Biochemist: The target is an Hpt domain-containing protein. Where does our antibody Fv sit on it?

Structural biologist: On a mostly helical surface where charged side chains flank a small nonpolar patch. Every structure and binding effect we discuss is computed rather than measured.

Biochemist: The target sequence is: MQDISPTVDFPYLEGFAAGDFVVIDAVLGLFCEQAQIWMALLETDGDQWIDAVHTIKGAARGIGAFPLGEACERAEAVGPAGIGAVRRALDAALLEVEAYRQGLAVRQA

The starting antibody is: VH: QVQLQQSGAELVRPGTSVKVSCKASGYTFTDYLMEWIKQRPGQGLEWIGVIDPEDGKKNYNEKFRVKATLTADKSSSTAYMQLSSLTSDDSAVYFCARDILEYWGQGTLVTVSA VL: DIVMTQAAPSVPVTPGESVSISCRSSKSVVNSDGTNNLFWFLQRPGQSPQVLIYRASNRASGVPDRFSGSGSGTAFTLRISRVEAEDVGVYYCMQTVQGPYTFGSGTRLEIK

A model of the two together, with the target as the first chain:
Amino acid sequence: MQDISPTVDFPYLEGFAAGDFVVIDAVLGLFCEQAQIWMALLETDGDQWIDAVHTIKGAARGIGAFPLGEACERAEAVGPAGIGAVRRALDAALLEVEAYRQGLAVRQA
Amino acid sequence: QVQLQQSGAELVRPGTSVKVSCKASGYTFTDYLMEWIKQRPGQGLEWIGVIDPEDGKKNYNEKFRVKATLTADKSSSTAYMQLSSLTSDDSAVYFCARDILEYWGQGTLVTVSA
Amino acid sequence: DIVMTQAAPSVPVTPGESVSISCRSSKSVVNSDGTNNLFWFLQRPGQSPQVLIYRASNRASGVPDRFSGSGSGTAFTLRISRVEAEDVGVYYCMQTVQGPYTFGSGTRLEIK
């Protein structure tokens, strides 16, 4: 399915936060911190990935990482076969978030 | 120019096995899930299951969990579906399709004949 | 499993006229973000299926705007305006909210 959404839709997030970049950076920082925990849970055997995927879906949609949200939705439908796609989409979102946050730090400096 | 090229038609005897191949080109094989679909002549479509070619993890429609075995070979960019213990109910066209059925192979006719 | 029902096995149409094809699901196909995980496919004679509409109302790339999808929850409609000869084939709906993915039985569009 062609999805024209960017890896992270930062204009969406900026609009939602009314351009408050301190709040935006704080929200993105929490996403980055949580992502380390989520990556570990996605690699475990058993059912721990189920709750992690559900949580990642909500977080992804909250920051505008819509392709990551869709990967999570697919994993909820097809099970463990979808976990690899979630990991790849989470890695991509993290790279974009980190680059964006570095841009915010330059503006403050 | 995404292409999924499936192996040719198969005429097989009941009780045997058959392996259908699906060779991918025009994209990075390990970036997308591969799905398999069954269509009996004049009948609808049934989703068989899905495989992630990157790590080999798979999920099956329970109806096909014993019948079908999905595998993938990264080095040849080829996905496979093996059907075991064939009966006349397995006579169908089988499709591979990439990631939420966006791109489809041309189909492989399997005919199980005594 | 979610059962997808297409009540009409075939629909005859005169070229240039419009037609609607219905699909119902046994359970809601709305996911937790409010989107409808309902897809429409066309299988032309001798060809593989192709996606026409994703998530109930979004046309796939290259699909003419005379195809439109509507509906929500458990009831969906594909509308084809100004039907052309190339539109002949079997139309399937499919849900992706819950595994296994399931298809309707198909509706054949026939030129009369």

Structural biologist: Numbering is sequential along each chain. HC and LC mark the antibody's heavy and light chains; unprefixed residues belong to the target.

Biochemist: I'm tempted to drop HC V50F/K58W with LC S32Y. HC Val50 rests against Val78, HC Lys58 grazes Ala81, and LC Ser32 hydrogen-bonds to Lys57. Would I miss a better predicted binder?

Structural biologist: No, drop it; predicted binding declines sharply. No reliable pose emerges, so crowding by the aromatic rings is only a guess.

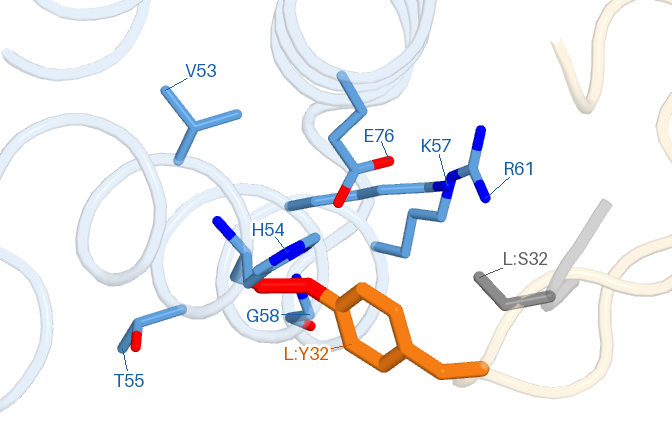
LC S32Y near Lys57 and Arg61, with the old side chain gray, the new one orange and target residues blue. Only one of the repeated predictions is pictured each time, with dashes for its possible hydrogen bonds; the description keeps to bonds found in a majority of the models.

Biochemist: Take HC I100L with LC S32D/N37R/V97I. The original residues contact Arg74, Lys57, Glu73 and, faintly, Ala77, respectively. Is the computed effect on affinity positive, negative, or null?

Structural biologist: Positive in the prediction, making this the current lead. LC Asp32 forms salt bridges with Lys57 and Arg61, while LC Arg37 pairs with Glu70 and Glu73, taking over the latter from LC Arg55. The other replacements change little. Matching both charged patches probably helps, although no replacement is isolated.

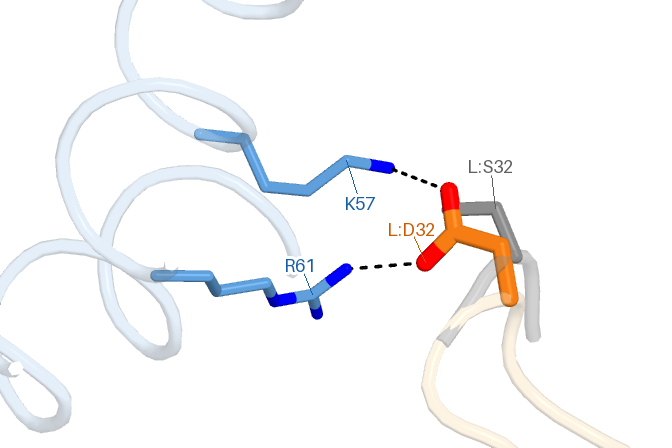
LC S32D beside Lys57 and Arg61.

Biochemist: Is HC L33Q/D55Y with LC F39W/Q98V predicted to make a stronger partner than the current lead? HC Leu33 lies against Arg74 and LC Phe39 against Met1; the others only skim the target.

Structural biologist: No, a weaker one in the model. HC Gln33 gains hydrogen bonds to Arg74 and the Ala81 backbone, and HC Tyr55 covers Gly84 and Arg87. However, HC Glu54 loses its Arg87 salt bridge, which may offset those gains.

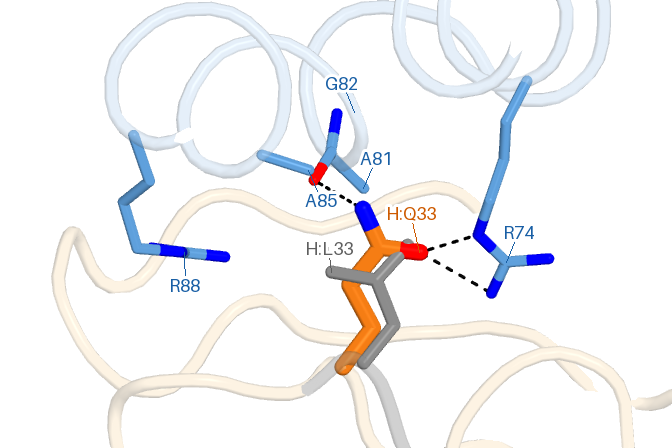
HC L33Q near Arg74 and Ala81.

Biochemist: Is modelled binding lost with HC L33A/D55G/L100G and LC D33G? Both leucines contact Arg74, and LC Asp33 pairs with Arg61.

Structural biologist: Yes, predicted binding declines. The smaller residues largely give up those contacts, and LC Tyr101 loses its hydrogen bond to Arg74. Thinner packing around that arginine is a plausible cause.

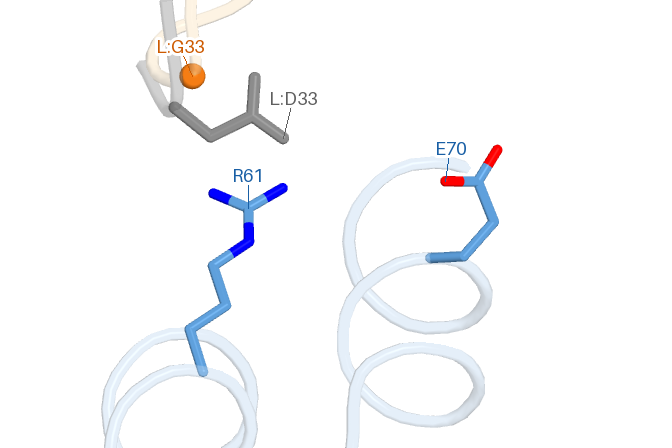
LC D33G near Arg61 and Glu70.

Biochemist: Might the HC T30E/V50M/K57D/E102M variant be expected to bind more poorly? The present residues brush Arg88 and contact Val78, Pro80 and Met1, respectively.

Structural biologist: Yes, far poorer binding is expected. The pose is too uncertain to explain why, though HC Val50 again gives way to something larger.

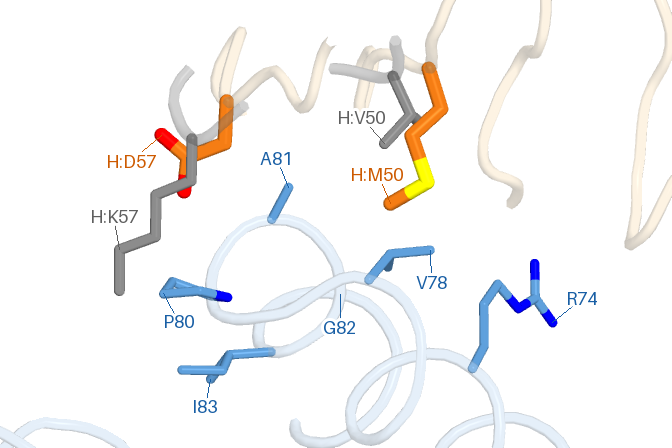
HC V50M/K57D near Val78 and Pro80.

Biochemist: Would skipping HC K58R/D99Y/L100Q mean missing a better predicted binder? HC Lys58 grazes Ala81, while HC Leu100 and, marginally, HC Asp99 touch Arg74.

Structural biologist: No, computed binding falls steeply. HC Tyr99 lies against Arg74 and HC Gln100 shifts to Met1, but Arg74 loses its bonds to HC Glu35 and LC Tyr101. The new ring may disturb that polar network.

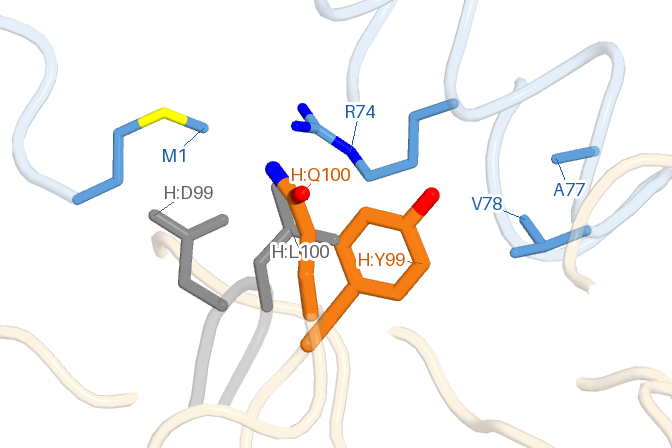
HC D99Y/L100Q near Met1 and Arg74.

Biochemist: HC Asp52 pairs with Arg88, HC Lys57 touches Pro80, and LC Tyr101 holds Arg74 and Val78. Which way does computed affinity move with HC D52S/K57R and LC T96V/Y101P?

Structural biologist: The predicted effect is strongly negative, with no dependable placement of the antibody. Removing both a salt-bridging acid and the tyrosine could be responsible.

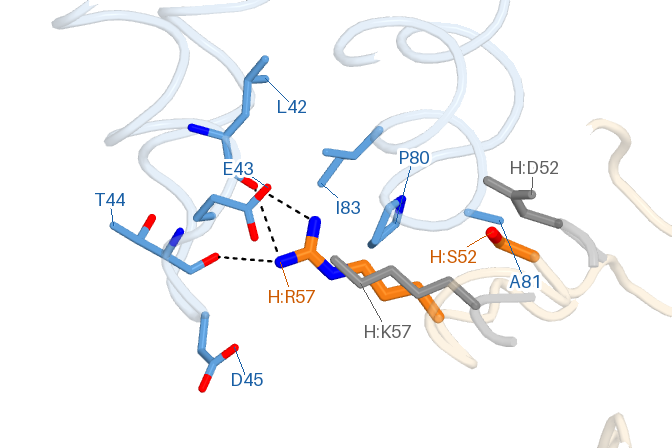
HC D52S/K57R with Pro80 and Ala81.

Biochemist: Is HC D55N/E102D with LC D33A/T96S expected to give a stronger partner? HC Glu102 hydrogen-bonds to the Met1 backbone, LC Asp33 pairs with Arg61, and the others make glancing contacts.

Structural biologist: No, an equivalent one by prediction, so the current lead stays. HC Asp102 still touches Met1, but LC Ala33 scarcely reaches Arg61 and several Arg74 contacts disappear. A new salt bridge from LC Arg55 to Asp3 may partly compensate.

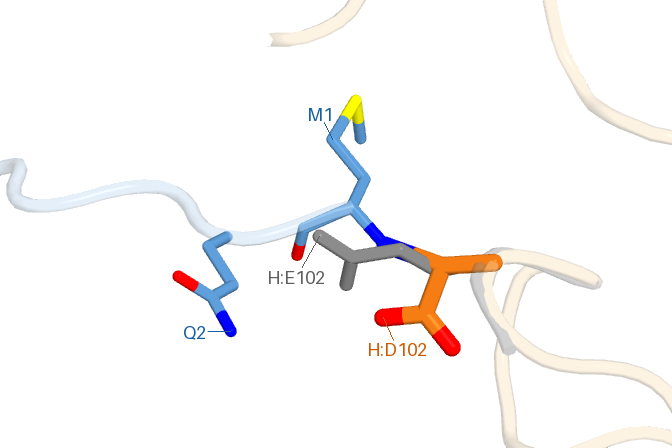
HC E102D beside Met1 and Gln2.

Biochemist: Is modelled binding lost with HC D99N and LC T35E/A60E? HC Asp99 only grazes Arg74, and neither LC residue has a consistent contact.

Structural biologist: No, a gain is predicted, and this becomes the current lead. HC Asn99 hydrogen-bonds to Arg74, and LC Glu60 rests on Met1 and bonds to its backbone. Together these may outweigh placing LC Glu35 near the similarly charged Glu70.

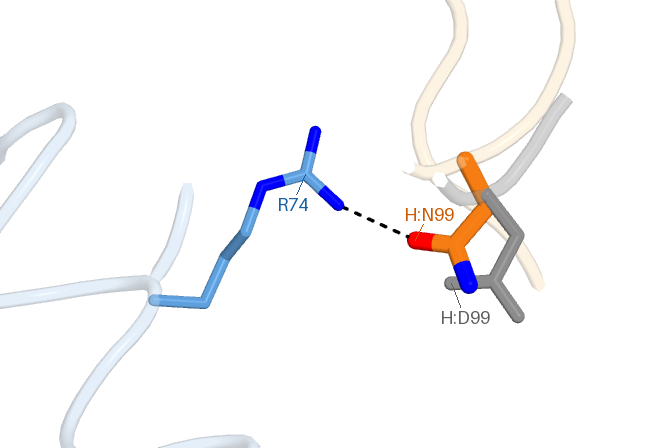
HC D99N beside Arg74.

Biochemist: Might HC D52L/N99E/L101G with LC Y101N be predicted to bind more poorly? HC Asp52 engages Arg88, HC Asn99 and LC Tyr101 bond to Arg74, and HC Leu101 stays off the target.

Structural biologist: Yes, much poorer binding is expected. HC Glu99 pairs with Arg74, but HC Leu52 trades the Arg88 bridge for contact with Gly84, and LC Asn101 disengages. Val78 also loses HC Trp47 and HC Val50, suggesting that the nonpolar center loosens.

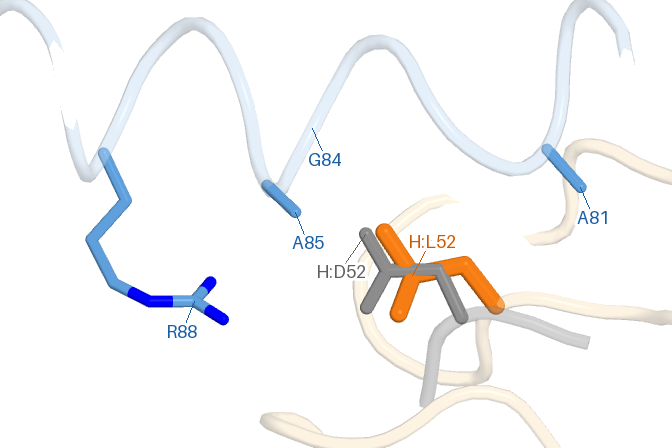
HC D52L near Gly84 and Arg88.

Biochemist: I'm tempted to drop HC N99D with LC N31D/D32L/D33E. Those positions now engage Arg74, Glu73, Lys57 and Arg61, respectively. Would I miss anything?

Structural biologist: No, drop it; modelled binding is far weaker. HC Asp99 bridges to Arg74, but LC Asp31 faces the acidic Glu73, LC Leu32 releases Lys57, and LC Glu33 touches Arg61 without pairing. The LC loop's charge match probably suffers.

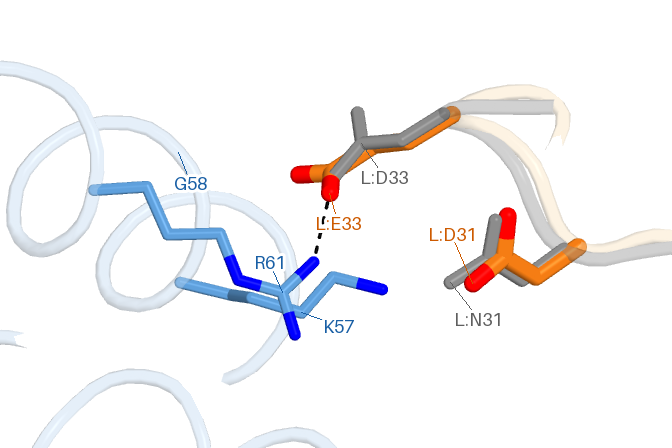
LC N31D/D33E near Lys57 and Arg61, with the earlier binder overlaid on the new pose.

Biochemist: Is HC L33M/N99Y with LC N31D/Y54R positive, negative, or null? Both HC positions contact Arg74, LC Asn31 bonds to Glu73, and LC Tyr54 lies against Met1.

Structural biologist: Strongly negative in the prediction. Both HC replacements touch Arg74, but the asparagine's hydrogen bond goes. LC Asp31 pairs with Arg61 yet sits near Glu73, and LC Arg54 and LC Glu60 leave Met1. Repulsion and lost contacts may both contribute.

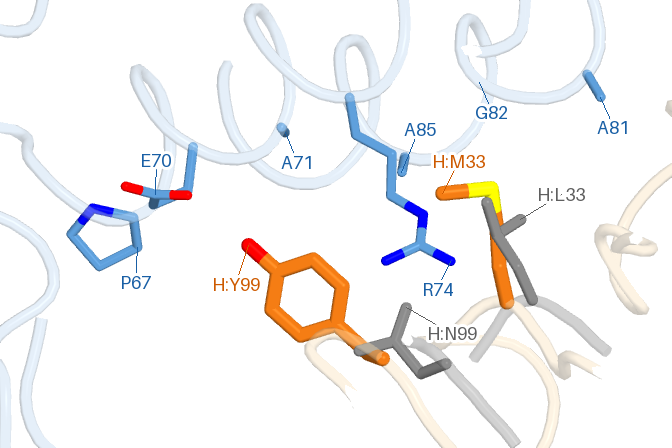
HC L33M/N99Y near Arg74 and Gly82.

Biochemist: Is HC L33W/V50R/L101G with LC F39L expected to make a stronger partner? HC Leu33, HC Val50 and LC Phe39 currently meet Arg74, Val78 and Met1.

Structural biologist: No, a far weaker one is predicted, without a trustworthy pose. Every enlargement of HC Val50 so far shares that result, hinting at limited room beside Val78.

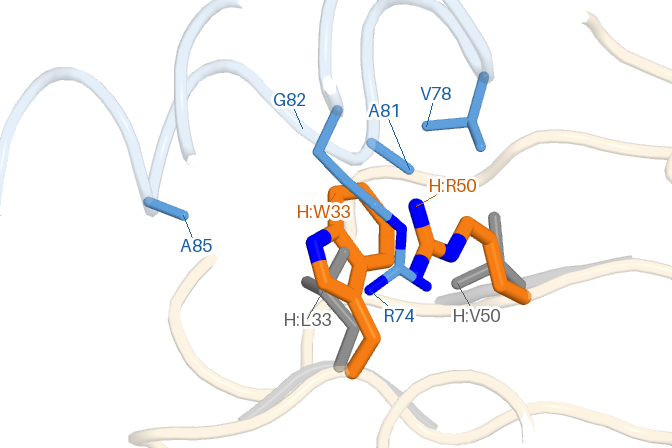
HC L33W/V50R near Arg74 and Val78, overlaid on the earlier design's pose.

Biochemist: Is computed binding lost with HC D55Q/K57W and LC N31R/E60V? The existing residues brush Gly84, touch Pro80, and hydrogen-bond to Glu73 and Met1, respectively.

Structural biologist: Yes, predicted binding declines greatly. The complex has no convincing arrangement, so contacts cannot identify the cause.

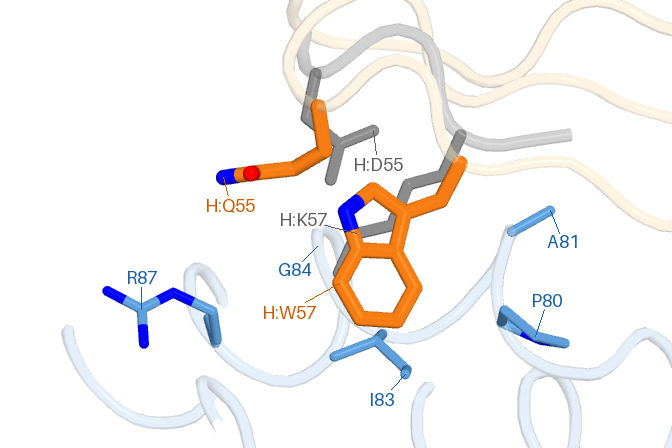
HC D55Q/K57W near Pro80, Gly84 and Arg87.

Biochemist: Might the HC D52G/L101M/E102R variant be expected to bind more poorly? HC Asp52 pairs with Arg88, HC Leu101 has no regular partner, and HC Glu102 now just grazes Met1.

Structural biologist: Yes, far poorer binding is expected. HC Gly52 merely brushes Ala81, and neither of the other new residues engages the target. Losing the Arg88 bridge probably matters, as may the lost bond between LC Tyr101 and Arg74.

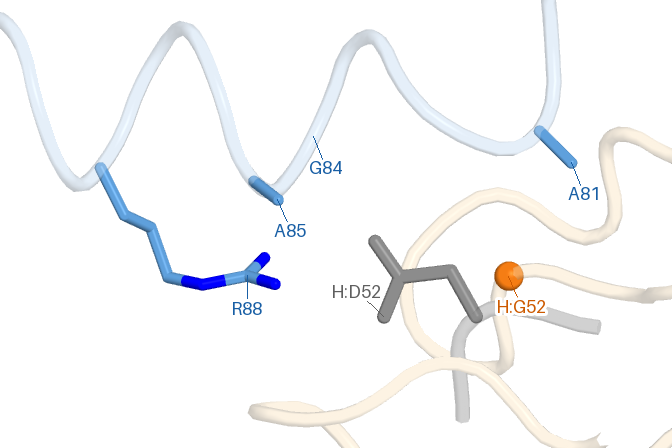
HC D52G near Ala81 and Arg88.

Biochemist: Would dropping HC L101E with LC I97P/Y101F cost me a better predicted binder? LC Ile97 skims Glu73 and Ala77, while LC Tyr101 contacts Arg74 and Val78.

Structural biologist: No, computed binding drops sharply. LC Phe101 keeps the ring contacts but lacks the hydroxyl for bonding to Arg74. HC Glu101 pairs with that arginine, which loses HC Leu33 and HC Leu100. Extra charge seems a poor substitute for its existing surroundings.

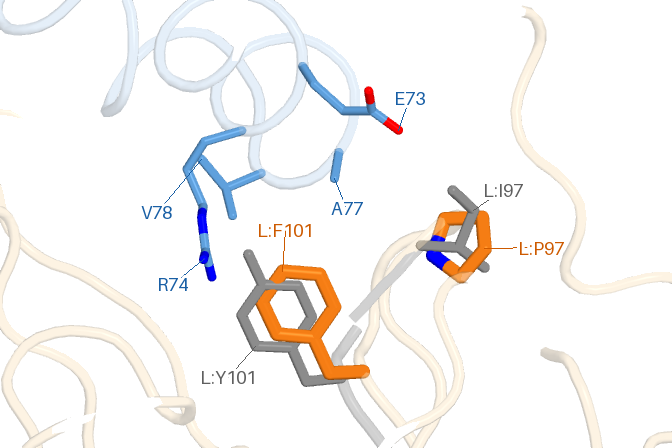
LC I97P/Y101F near Arg74, Ala77 and Val78.

Biochemist: Is HC Y32H/E54D/K58A with LC D33A positive, negative, or null? HC Glu54 bridges Arg87 and Arg88, LC Asp33 pairs with Arg61, and the others make little or no contact.

Structural biologist: Positive by prediction, so it becomes the current lead. HC Asp54 keeps both bridges, and LC Asp32 picks up Arg61 as LC Ala33 lets go. Less crowding of acids in that loop might help, but the contacts don't clearly explain the gain.

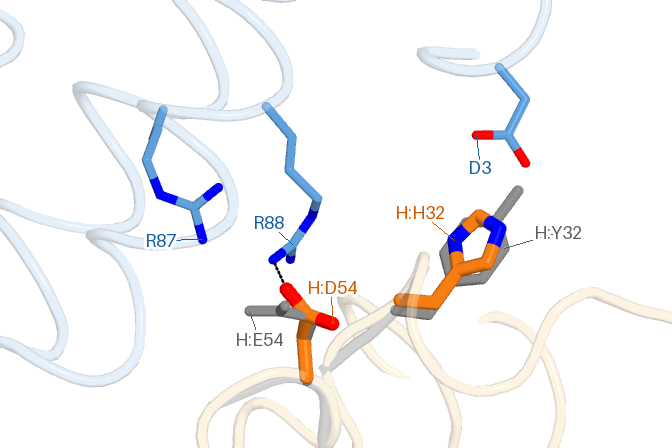
HC Y32H/E54D with Asp3, Arg87 and Arg88.

Biochemist: Is HC E35Q/D54G with LC D32E/Y54K predicted to give a stronger partner? HC Glu35 pairs with Arg74, HC Asp54 with Arg87 and Arg88, and LC Asp32 with Lys57 and Arg61; LC Tyr54 holds Met1.

Structural biologist: No, a much weaker one in the model. Both HC positions disengage, LC Glu32 keeps only the Lys57 bridge, and LC Lys54 pairs with Asp3. Removing so much charge pairing with the arginines is the likely cost.

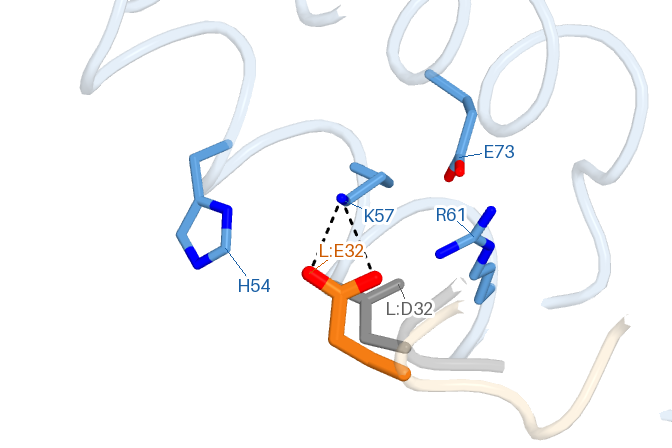
LC D32E near Lys57, Arg61 and Glu73.

Biochemist: Which design comes out best overall?

Structural biologist: The one carrying HC Y32H/E54D/K58A/D99N/I100L and LC S32D/D33A/T35E/N37R/A60E/V97I. It is predicted to bind far better than the start, with a confidently modelled interface.

Its sequence is: VH: QVQLQQSGAELVRPGTSVKVSCKASGYTFTDHLMEWIKQRPGQGLEWIGVIDPDDGKANYNEKFRVKATLTADKSSSTAYMQLSSLTSDDSAVYFCARNLLEYWGQGTLVTVSA VL: DIVMTQAAPSVPVTPGESVSISCRSSKSVVNDAGENRLFWFLQRPGQSPQVLIYRASNRESGVPDRFSGSGSGTAFTLRISRVEAEDVGVYYCMQTIQGPYTFGSGTRLEIK

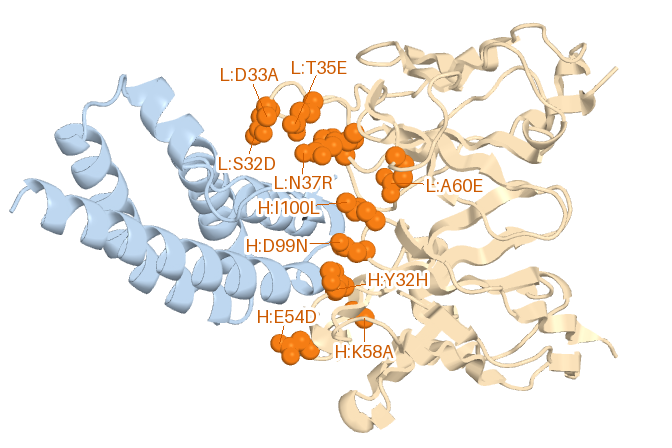
The final complex, with the target pale blue, the binder pale orange and side chains that differ from the start as orange spheres.

Biochemist: So what does this target want from a binder?

Structural biologist: The replacements come in groups, so individual preferences are inferences. At the center, the predictions favor enclosing Arg74 with an acid at HC 35, leucines at HC 33 and 100, and LC Tyr101, with neutral HC Asn99 nearby. Val78 suits compact HC Val50 alongside HC Trp47, while HC Asn59 and LC Gly99 bond to the target backbone.

Around that center, they favor complementary charges: acids at HC 52 and 54 for the Arg87 and Arg88 patch, LC Asp32 for Lys57 and Arg61, and LC Arg37 for Glu70 and Glu73. Neutral LC Asn31 also serves Glu73, and LC Tyr54 and LC Glu60 hold Met1.

They argue against enlarging HC Val50, charging LC Asn31, or replacing HC Leu33, HC Asp52 or LC Tyr101. Even HC Leu101, which lies off the interface, seems best left alone. A new salt bridge is no guarantee of better predicted binding when the packing around Arg74 and Val78 is lost.